# Fitting a minibinder to an anti-sigma factor antagonist

A lone histidine sat on a loop of the target site, next to a run of serines and a patch of greasy helical side chains. The target was an anti-sigma factor antagonist from Planctomycetota, possibly one domain of a larger protein.

Target sequence: MSQPTPHLKVANDGQVTVVELTPKKILDEMSIMQIGQQLYALAAGSASPRMALDFTNVAHMSSSALGVLITLHKRVREKGGRMVLCNIQPAIYEIFAITRLNEIFSIQANRQEAILALQ

Starting minibinder, 82 residues: MSEEEEFKEFAKSFMIVNFLKFVRKARKKFGKLSKEEKRLIMLTIIKAGNDDSEETQKLIKKVFKDKKLKKIVLDAVKEANQ

Predicted complex (target, then binder):
């Protein structure tokens, strides 16, 4: 019996759930589906989720992976929670700016600022 | 497979860091894209690769009703299949 390898490192800092995306590349459909289900479960497991997503390790992602973030944001908001993204590399951030997703998502420079924004 | 279904398959694998290259190629072939056109195309690719919601279907239909935008996305699908 095999166990799937987690794509997320999860820790709590007070009321904030800190989620580090561990893969450098988030490209294939199976990994994206697994990451999405894990993120949605973390949001569902709290009455008012406060989530900081740390992209330190992420250099490449497909459009499907970004779609998961849009869905997650909606689900978090539906529960009266908040999510903050951090450590997004410049090339990826530029796409947020072009699509105006940077106006929807709260984006901070680093993990510590993301945690503070969720206080 | 319909043109919309082919577009959805293209969208699932589209790497977002390649969007600027995509826009540069489209500009050369089909002319300048407004900020609103760039936003619509990219947001539609993101959504189409992720879900089949009514919002996503409306975005796809909006792109496919615009002659210029439809040509741009179908050219990208054709190029990806080469």
């Amino acid at each position: 019996m095999s166990q799937p390898t987690p794509h997320l490192k999860v820790a709590n800092d007070g009321q904030v759930t800190v989620v580090e995306l561990t893969p450098k590349k988030i490209l294939d459909e199976m990994s994206i589906m697994q990451i999405g289900q894990q993120l949605y479960a973390l949001a569902a497991g709290s009455a008012s989720p406060r989530m900081a997503l740390d992209f330190t390790n992420v250099a490449h992602m497909s459009s499907s992976a970004l779609g998961v973030l849009i869905t997650l944001h909606k689900r978090v908001r539906e529960k009266g929670g908040r999510m903050v993204l951090c450590n997004i590399q410049p090339a990826i951030y530029e796409i947020f700016a072009i699509t105006r997703l940077n106006e929807i998502f709260s984006i901070q420079a680093n993990r510590q600022e993301a945690i503070l924004a969720l206080q | 497979m319909s043109e919309e279904e082919e577009f959805k398959e293209f969208a699932k694998s589209f790497m977002i860091v390649n969007f600027l290259k995509f826009v540069r190629k489209a500009r050369k072939k089909f002319g300048k894209l407004s900020k609103e056109e760039k936003r619509l195309i990219m947001l539609t690719i993101i959504k189409a690769g992720n879900d089949d919601s009514e919002e996503t279907q409306k975005l796809i239909k909006k792109v496919f009703k615009d002659k210029k935008l439809k040509k741009i996305v179908l050219d990208a699908v054709k190029e990806a299949n080469q």

Every structure and binding effect described here was predicted by computer, not measured.

In the starting model, binder Ile16 formed a backbone hydrogen bond with target Met61, while the binder's second and third helices covered target Leu66, Ile95, Ile98 and Thr99. A script chose mutations and applied them to the best design so far, the incumbent.

## Design 1: p.Ile46Trp

The predicted effect of p.Ile46Trp was negative. In the binder's third helix, Ile46 had rested against target Ser63 and Leu66. Tryptophan gave no reliable model of the complex, perhaps because its double ring was too bulky.

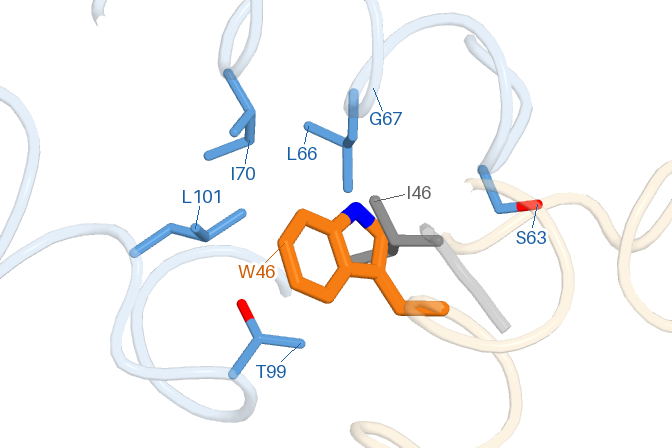
The p.Ile46Trp site, with the old side chain gray, the new one orange, and target residues, including Ser63 and Leu66, blue. Dashes in these pictures mark polar contacts in a single prediction; some don't hold up in repeat predictions, and the text doesn't count them.

## Design 2: p.Phe14Tyr

With p.Phe14Tyr, predicted binding was much stronger, and this design became the incumbent. The loop residue gained a hydroxyl and kept its backbone hydrogen bond to target Ser63. Elsewhere, binder Val17 met target Ala91 and binder Leu43 met target Thr99. The binder may have settled differently, but no contact of the hydroxyl explained the gain.

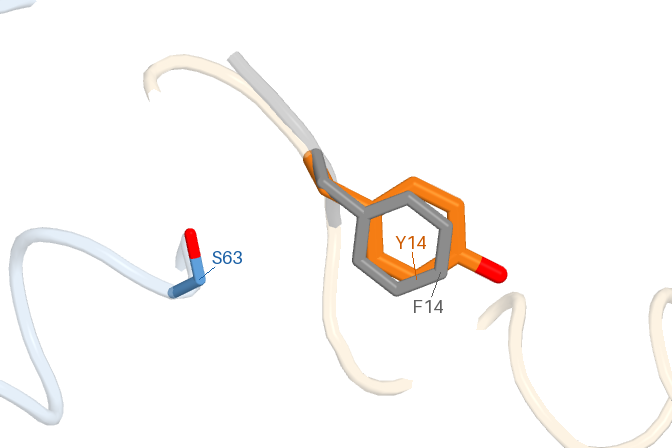
Mutation p.Phe14Tyr beside target Ser63.

## Design 3: p.Phe19Tyr and p.Ile45Ser

Together, p.Phe19Tyr and p.Ile45Ser were expected to hurt badly. Binder Phe19, in the second helix, had lain against target Ile95 and Ile98, while binder Ile45 only grazed target Ser63. The variant could not be placed with confidence. Both mutations made hydrophobic positions more polar, and either could have been responsible.

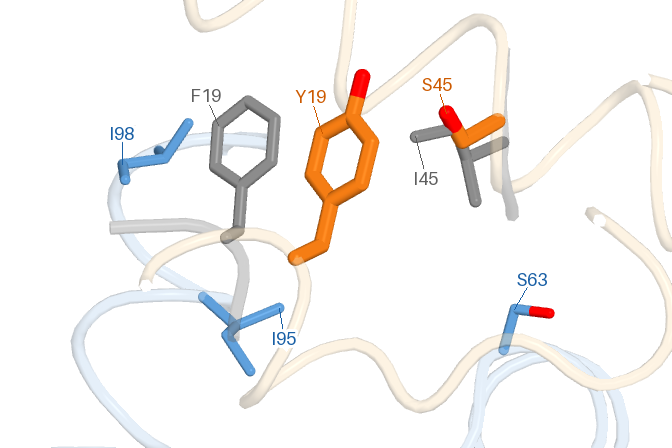
Mutations p.Phe19Tyr and p.Ile45Ser with target Ser63, Ile95 and Ile98.

## Design 4: p.Val17Ile

Predicted binding was weaker after p.Val17Ile. This second-helix side chain switched from target Ala91 to Ile95, and its neighbor Ile16 lost the backbone bond to target Met61. The extra carbon may have nudged the helix out of position.

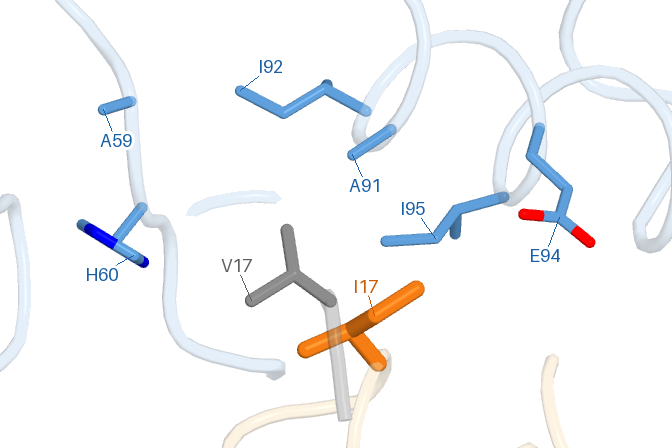
Mutation p.Val17Ile among target His60, Ala91 and Ile95.

## Design 5: p.Ile46Ala and p.Gly49Phe

Combining p.Ile46Ala with p.Gly49Phe had a strongly negative predicted effect. Binder Ile46 had contacted target Leu66, and binder Gly49 had brushed target Ser64. No dependable arrangement emerged afterward. Lost packing at one position or crowding at the other could account for that.

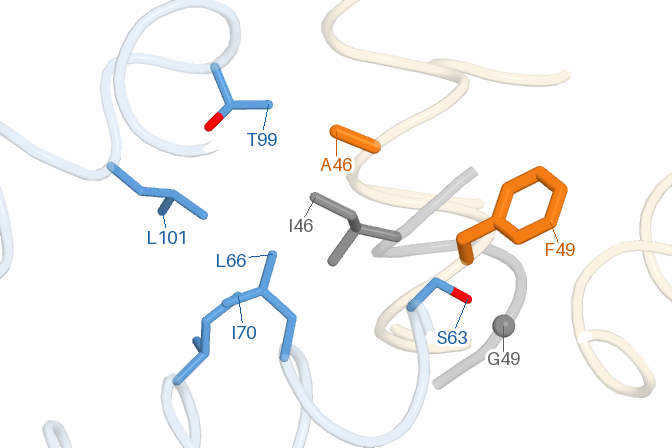
Mutations p.Ile46Ala and p.Gly49Phe, laid onto the earlier design's pose, near target Ser63, Leu66 and Ile70.

## Design 6: p.Met15Asp

The loop mutation p.Met15Asp had a strongly positive predicted effect and was carried forward. Like methionine, aspartate nestled against target Leu27 and His60, but it also hydrogen-bonded to the histidine. A carboxylate is a good acceptor for a histidine ring's NH, which plausibly explained the gain. Binder Val17 also reached His60, and binder Lys12 formed a salt bridge with target Glu29.

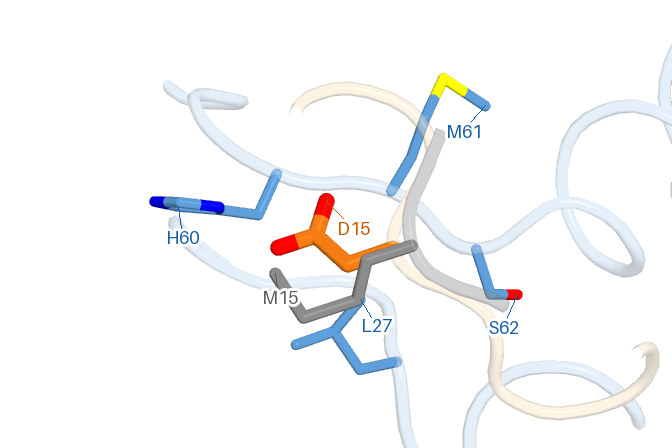
Mutation p.Met15Asp with target Leu27, His60, Met61 and Ser62.

## Design 7: p.Asn18Glu

Introducing p.Asn18Glu left predicted binding about the same, so the incumbent stayed. Neither side chain at this second-helix position held a lasting contact with the target. Binder Lys12 lost its salt bridge to target Glu29, apparently at little cost.

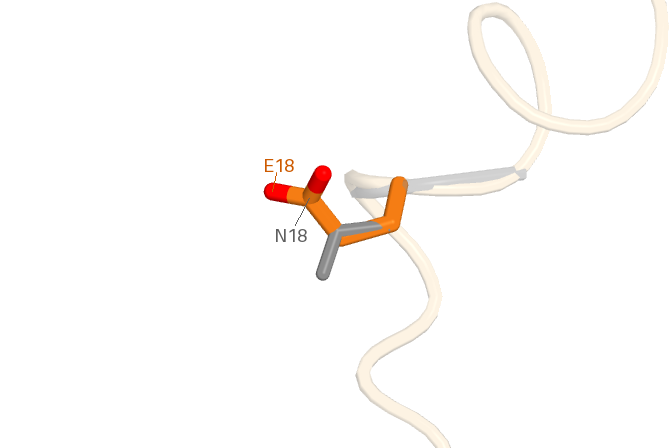
Mutation p.Asn18Glu, with no target residue close enough to draw.

## Design 8: p.Leu43Val and p.Ile45Phe

The third-helix pair p.Leu43Val and p.Ile45Phe was expected to help, and both joined the incumbent. Binder Val43 sat against target Thr99, which leucine had only skimmed, and a faint contact with target Ser63 became a hydrogen bond from the backbone of binder Phe45.

Farther away, binder Leu20 reached target Ile95 and Ile98, and binder Arg24 formed a salt bridge with target Glu94, although binder Lys12 and Tyr14 lost their bonds to target Glu29 and Ser63. This suggested a shift across the interface, for which neither mutation could be credited alone.

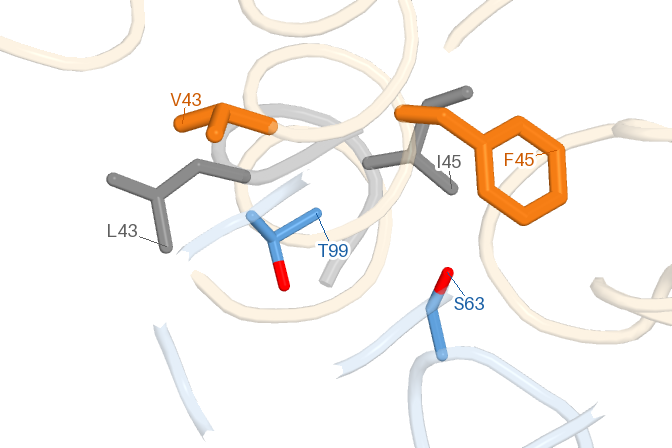
Mutations p.Leu43Val and p.Ile45Phe near target Ser63 and Thr99.

## Design 9: p.Met42Val and p.Ile46Val

With p.Met42Val and p.Ile46Val, predicted binding weakened. Binder position 42 still touched target Ile98, and position 46 kept target Leu66 but no longer reached Thr99. The shorter side chains probably filled this largely nonpolar patch less well, though their effects were not separated.

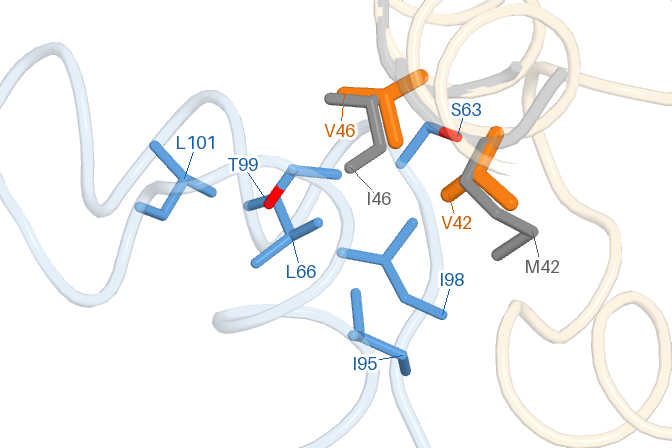
Mutations p.Met42Val and p.Ile46Val facing target Leu66, Ile98 and Thr99.

## Design 10: p.Arg39Gln

The predicted effect of p.Arg39Gln was neutral, and it was not kept. In the binder's third helix, Arg39 had leaned on target Arg100, bringing like charges together. Glutamine removed that repulsion along with most of the contact, possibly an even trade.

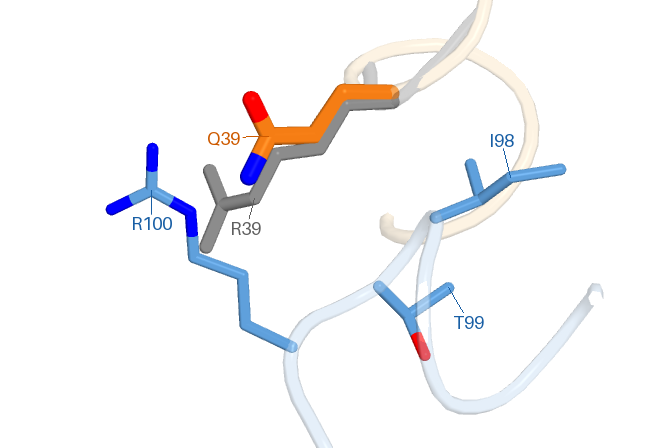
Mutation p.Arg39Gln beside target Ile98, Thr99 and Arg100.

## Design 11: p.Ser13Thr

In the first helix, p.Ser13Thr was expected to hurt. Both side chains made only glancing contact around target Leu27 and Ser62. Elsewhere, contacts were reshuffled, with binder Ile16 losing its packing against target Met61. Branched threonine suits helices poorly, but the local contacts offered no clear explanation.

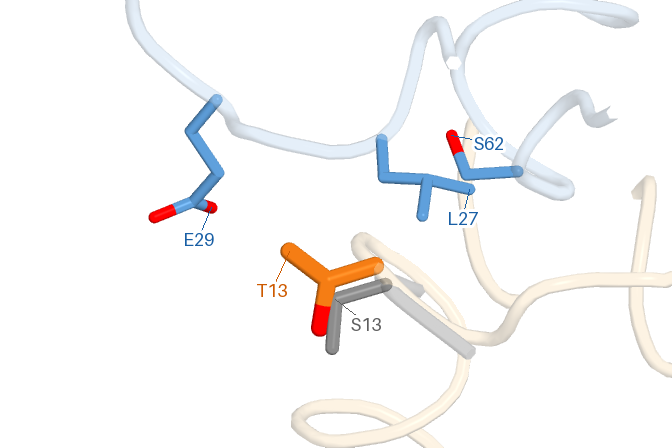
Mutation p.Ser13Thr with target Leu27, Glu29 and Ser62.

## Design 12: p.Val17Ala

For p.Val17Ala, the predicted effect was negative. Alanine still touched target His60 but fell short of Ala91, and binder Phe19 replaced Leu20 against target Ile95 and Ile98. Since a larger and a smaller residue both fared worse, valine seemed to match the available space.

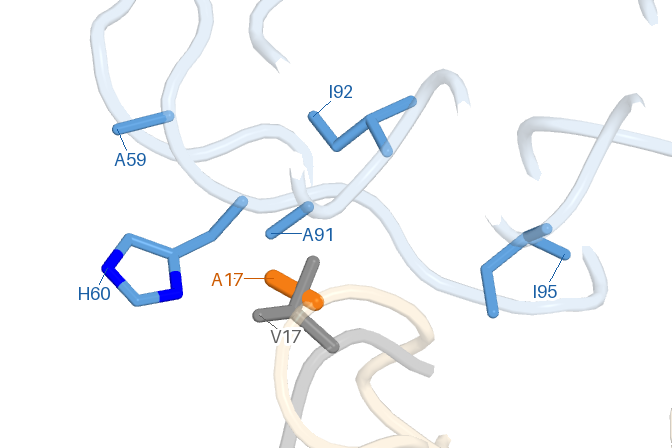
Mutation p.Val17Ala near target His60, Ala91 and Ile95.

## Design 13: p.Asp15Leu

Predicted binding became far weaker with p.Asp15Leu. Leucine lay against target Leu27, His60 and Met61 but could not hydrogen-bond to the histidine. Methionine had also done much worse than aspartate here, suggesting that the polar bond mattered more than greasy contact.

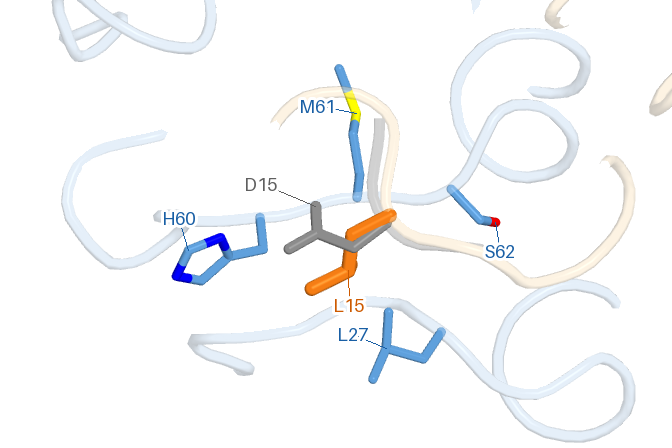
Mutation p.Asp15Leu beside target Leu27, His60 and Met61.

## Design 14: p.Ser13Asn and p.Arg39Glu

Pairing p.Ser13Asn with p.Arg39Glu made no clear difference to predicted binding, and neither was retained. Binder Asn13 remained at the fringe of the interface, while binder Glu39 formed a salt bridge with target Arg100. Either that bridge was worth little or the mutations offset each other.

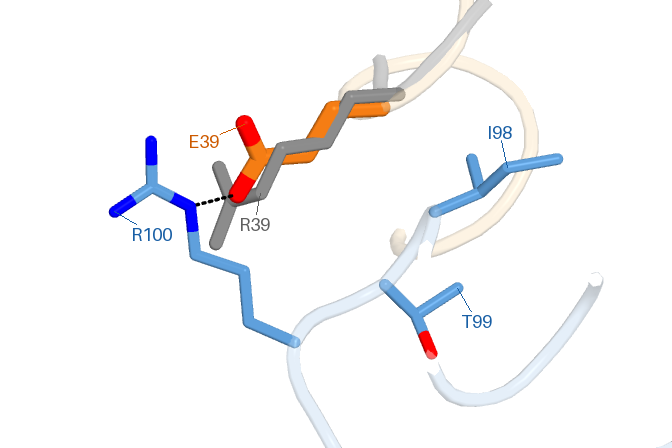
Mutation p.Arg39Glu with target Ile98, Thr99 and Arg100.

## Design 15: p.Arg24Lys and p.Asn50Leu

The combination of p.Arg24Lys and p.Asn50Leu made predicted binding much weaker. Although still positive, binder Lys24 did not keep the salt bridge to target Glu94. In the third helix, position 50 exchanged a hydrogen bond to the backbone of target Ser63 for contact with Gly67. Either polar loss could have contributed, as could binder Leu20 leaving target Ile95 and Ile98.

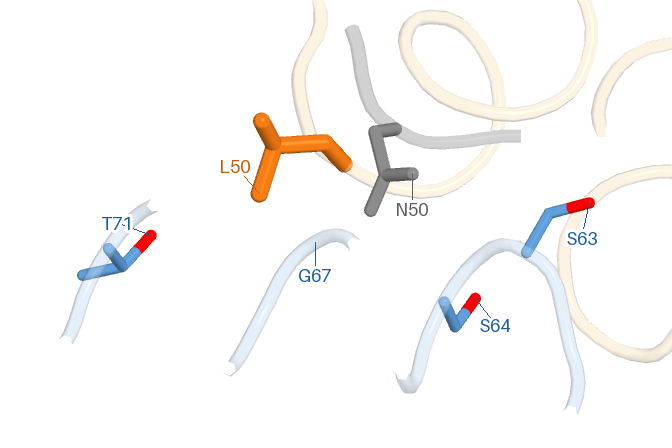
Mutation p.Asn50Leu among target Ser63, Ser64, Gly67 and Thr71.

## Design 16: p.Arg39Glu

On its own, p.Arg39Glu was expected neither to help nor to hurt, leaving the incumbent in place. A salt bridge to target Arg100 again replaced the like-charge pairing. Positive, neutral and negative side chains had all performed similarly, perhaps because water screened the charges here.

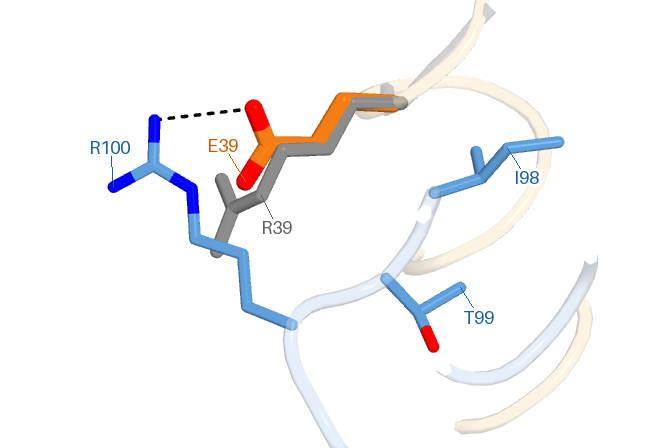
Mutation p.Arg39Glu next to target Arg100, Thr99 and Ile98.

## Design 17: p.Val43Asn

Mutation p.Val43Asn had a negative predicted effect. Asparagine scarcely reached target Thr99, where valine had fitted closely, and binder Arg24 lost its bridge to target Glu94. A polar amide was probably a poorer partner for the threonine's methyl group.

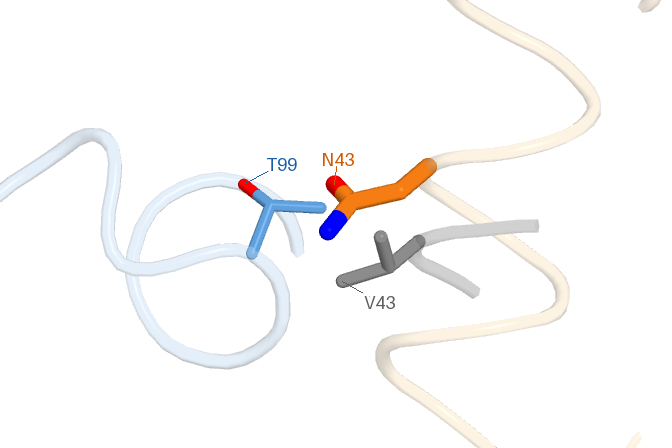
Mutation p.Val43Asn beside target Thr99.

## Design 18: p.Asn50Glu

After p.Asn50Glu, predicted binding was weaker. Like leucine before it, glutamate rested on target Gly67 and gave up the hydrogen bond to the backbone of target Ser63. Asparagine's side chain can donate a hydrogen bond and neither replacement's can, a likely reason for the loss.

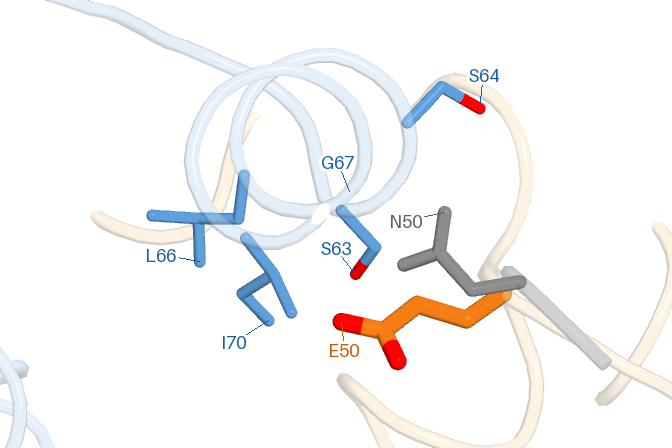
Mutation p.Asn50Glu near target Ser63, Ser64 and Gly67.

## What this target wants from a binder

Design 8 was the best overall, carrying p.Phe14Tyr, p.Met15Asp, p.Leu43Val and p.Ile45Phe. Its interface was modelled with confidence, and its predicted binding was far stronger than that of the starting design.

Final sequence: MSEEEEFKEFAKSYDIVNFLKFVRKARKKFGKLSKEEKRLIMVTFIKAGNDDSEETQKLIKKVFKDKKLKKIVLDAVKEANQ

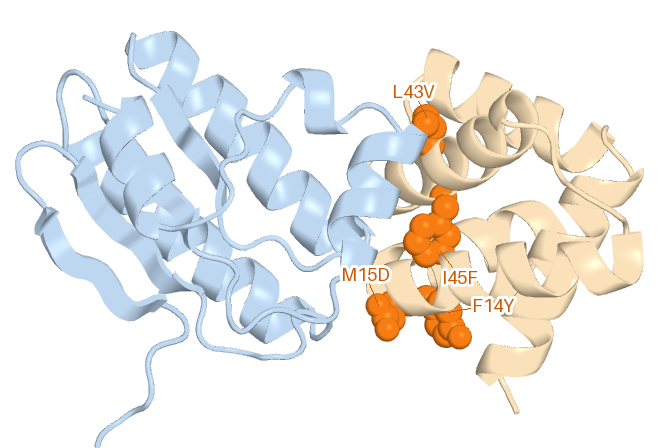
The whole final complex, with the target pale blue, the binder pale orange, and side chains that differ from the start as orange spheres.

Around target His60, the predictions favored a hydrogen-bonding aspartate at binder position 15, tyrosine at 14 and a valine-sized residue at 17, with Ile16 pairing its backbone with target Met61. Across target Leu66, Ile95, Ile98 and Thr99, they favored hydrophobic cover from binder Leu20, Met42, Val43 and Ile46, with Val43 and Phe45 adopted as a pair. They also favored asparagine at binder position 50, bonded to target Ser63, and, less certainly, arginine at 24 opposite target Glu94.

Binder positions 18 and 39 tolerated the charge changes tried, without benefit. The predictions argued against greasy residues at 15, threonine at 13, resizing 17, a polar residue at 43, tryptophan at 46 (and possibly smaller residues there), and losing the hydrogen bond donor at 50.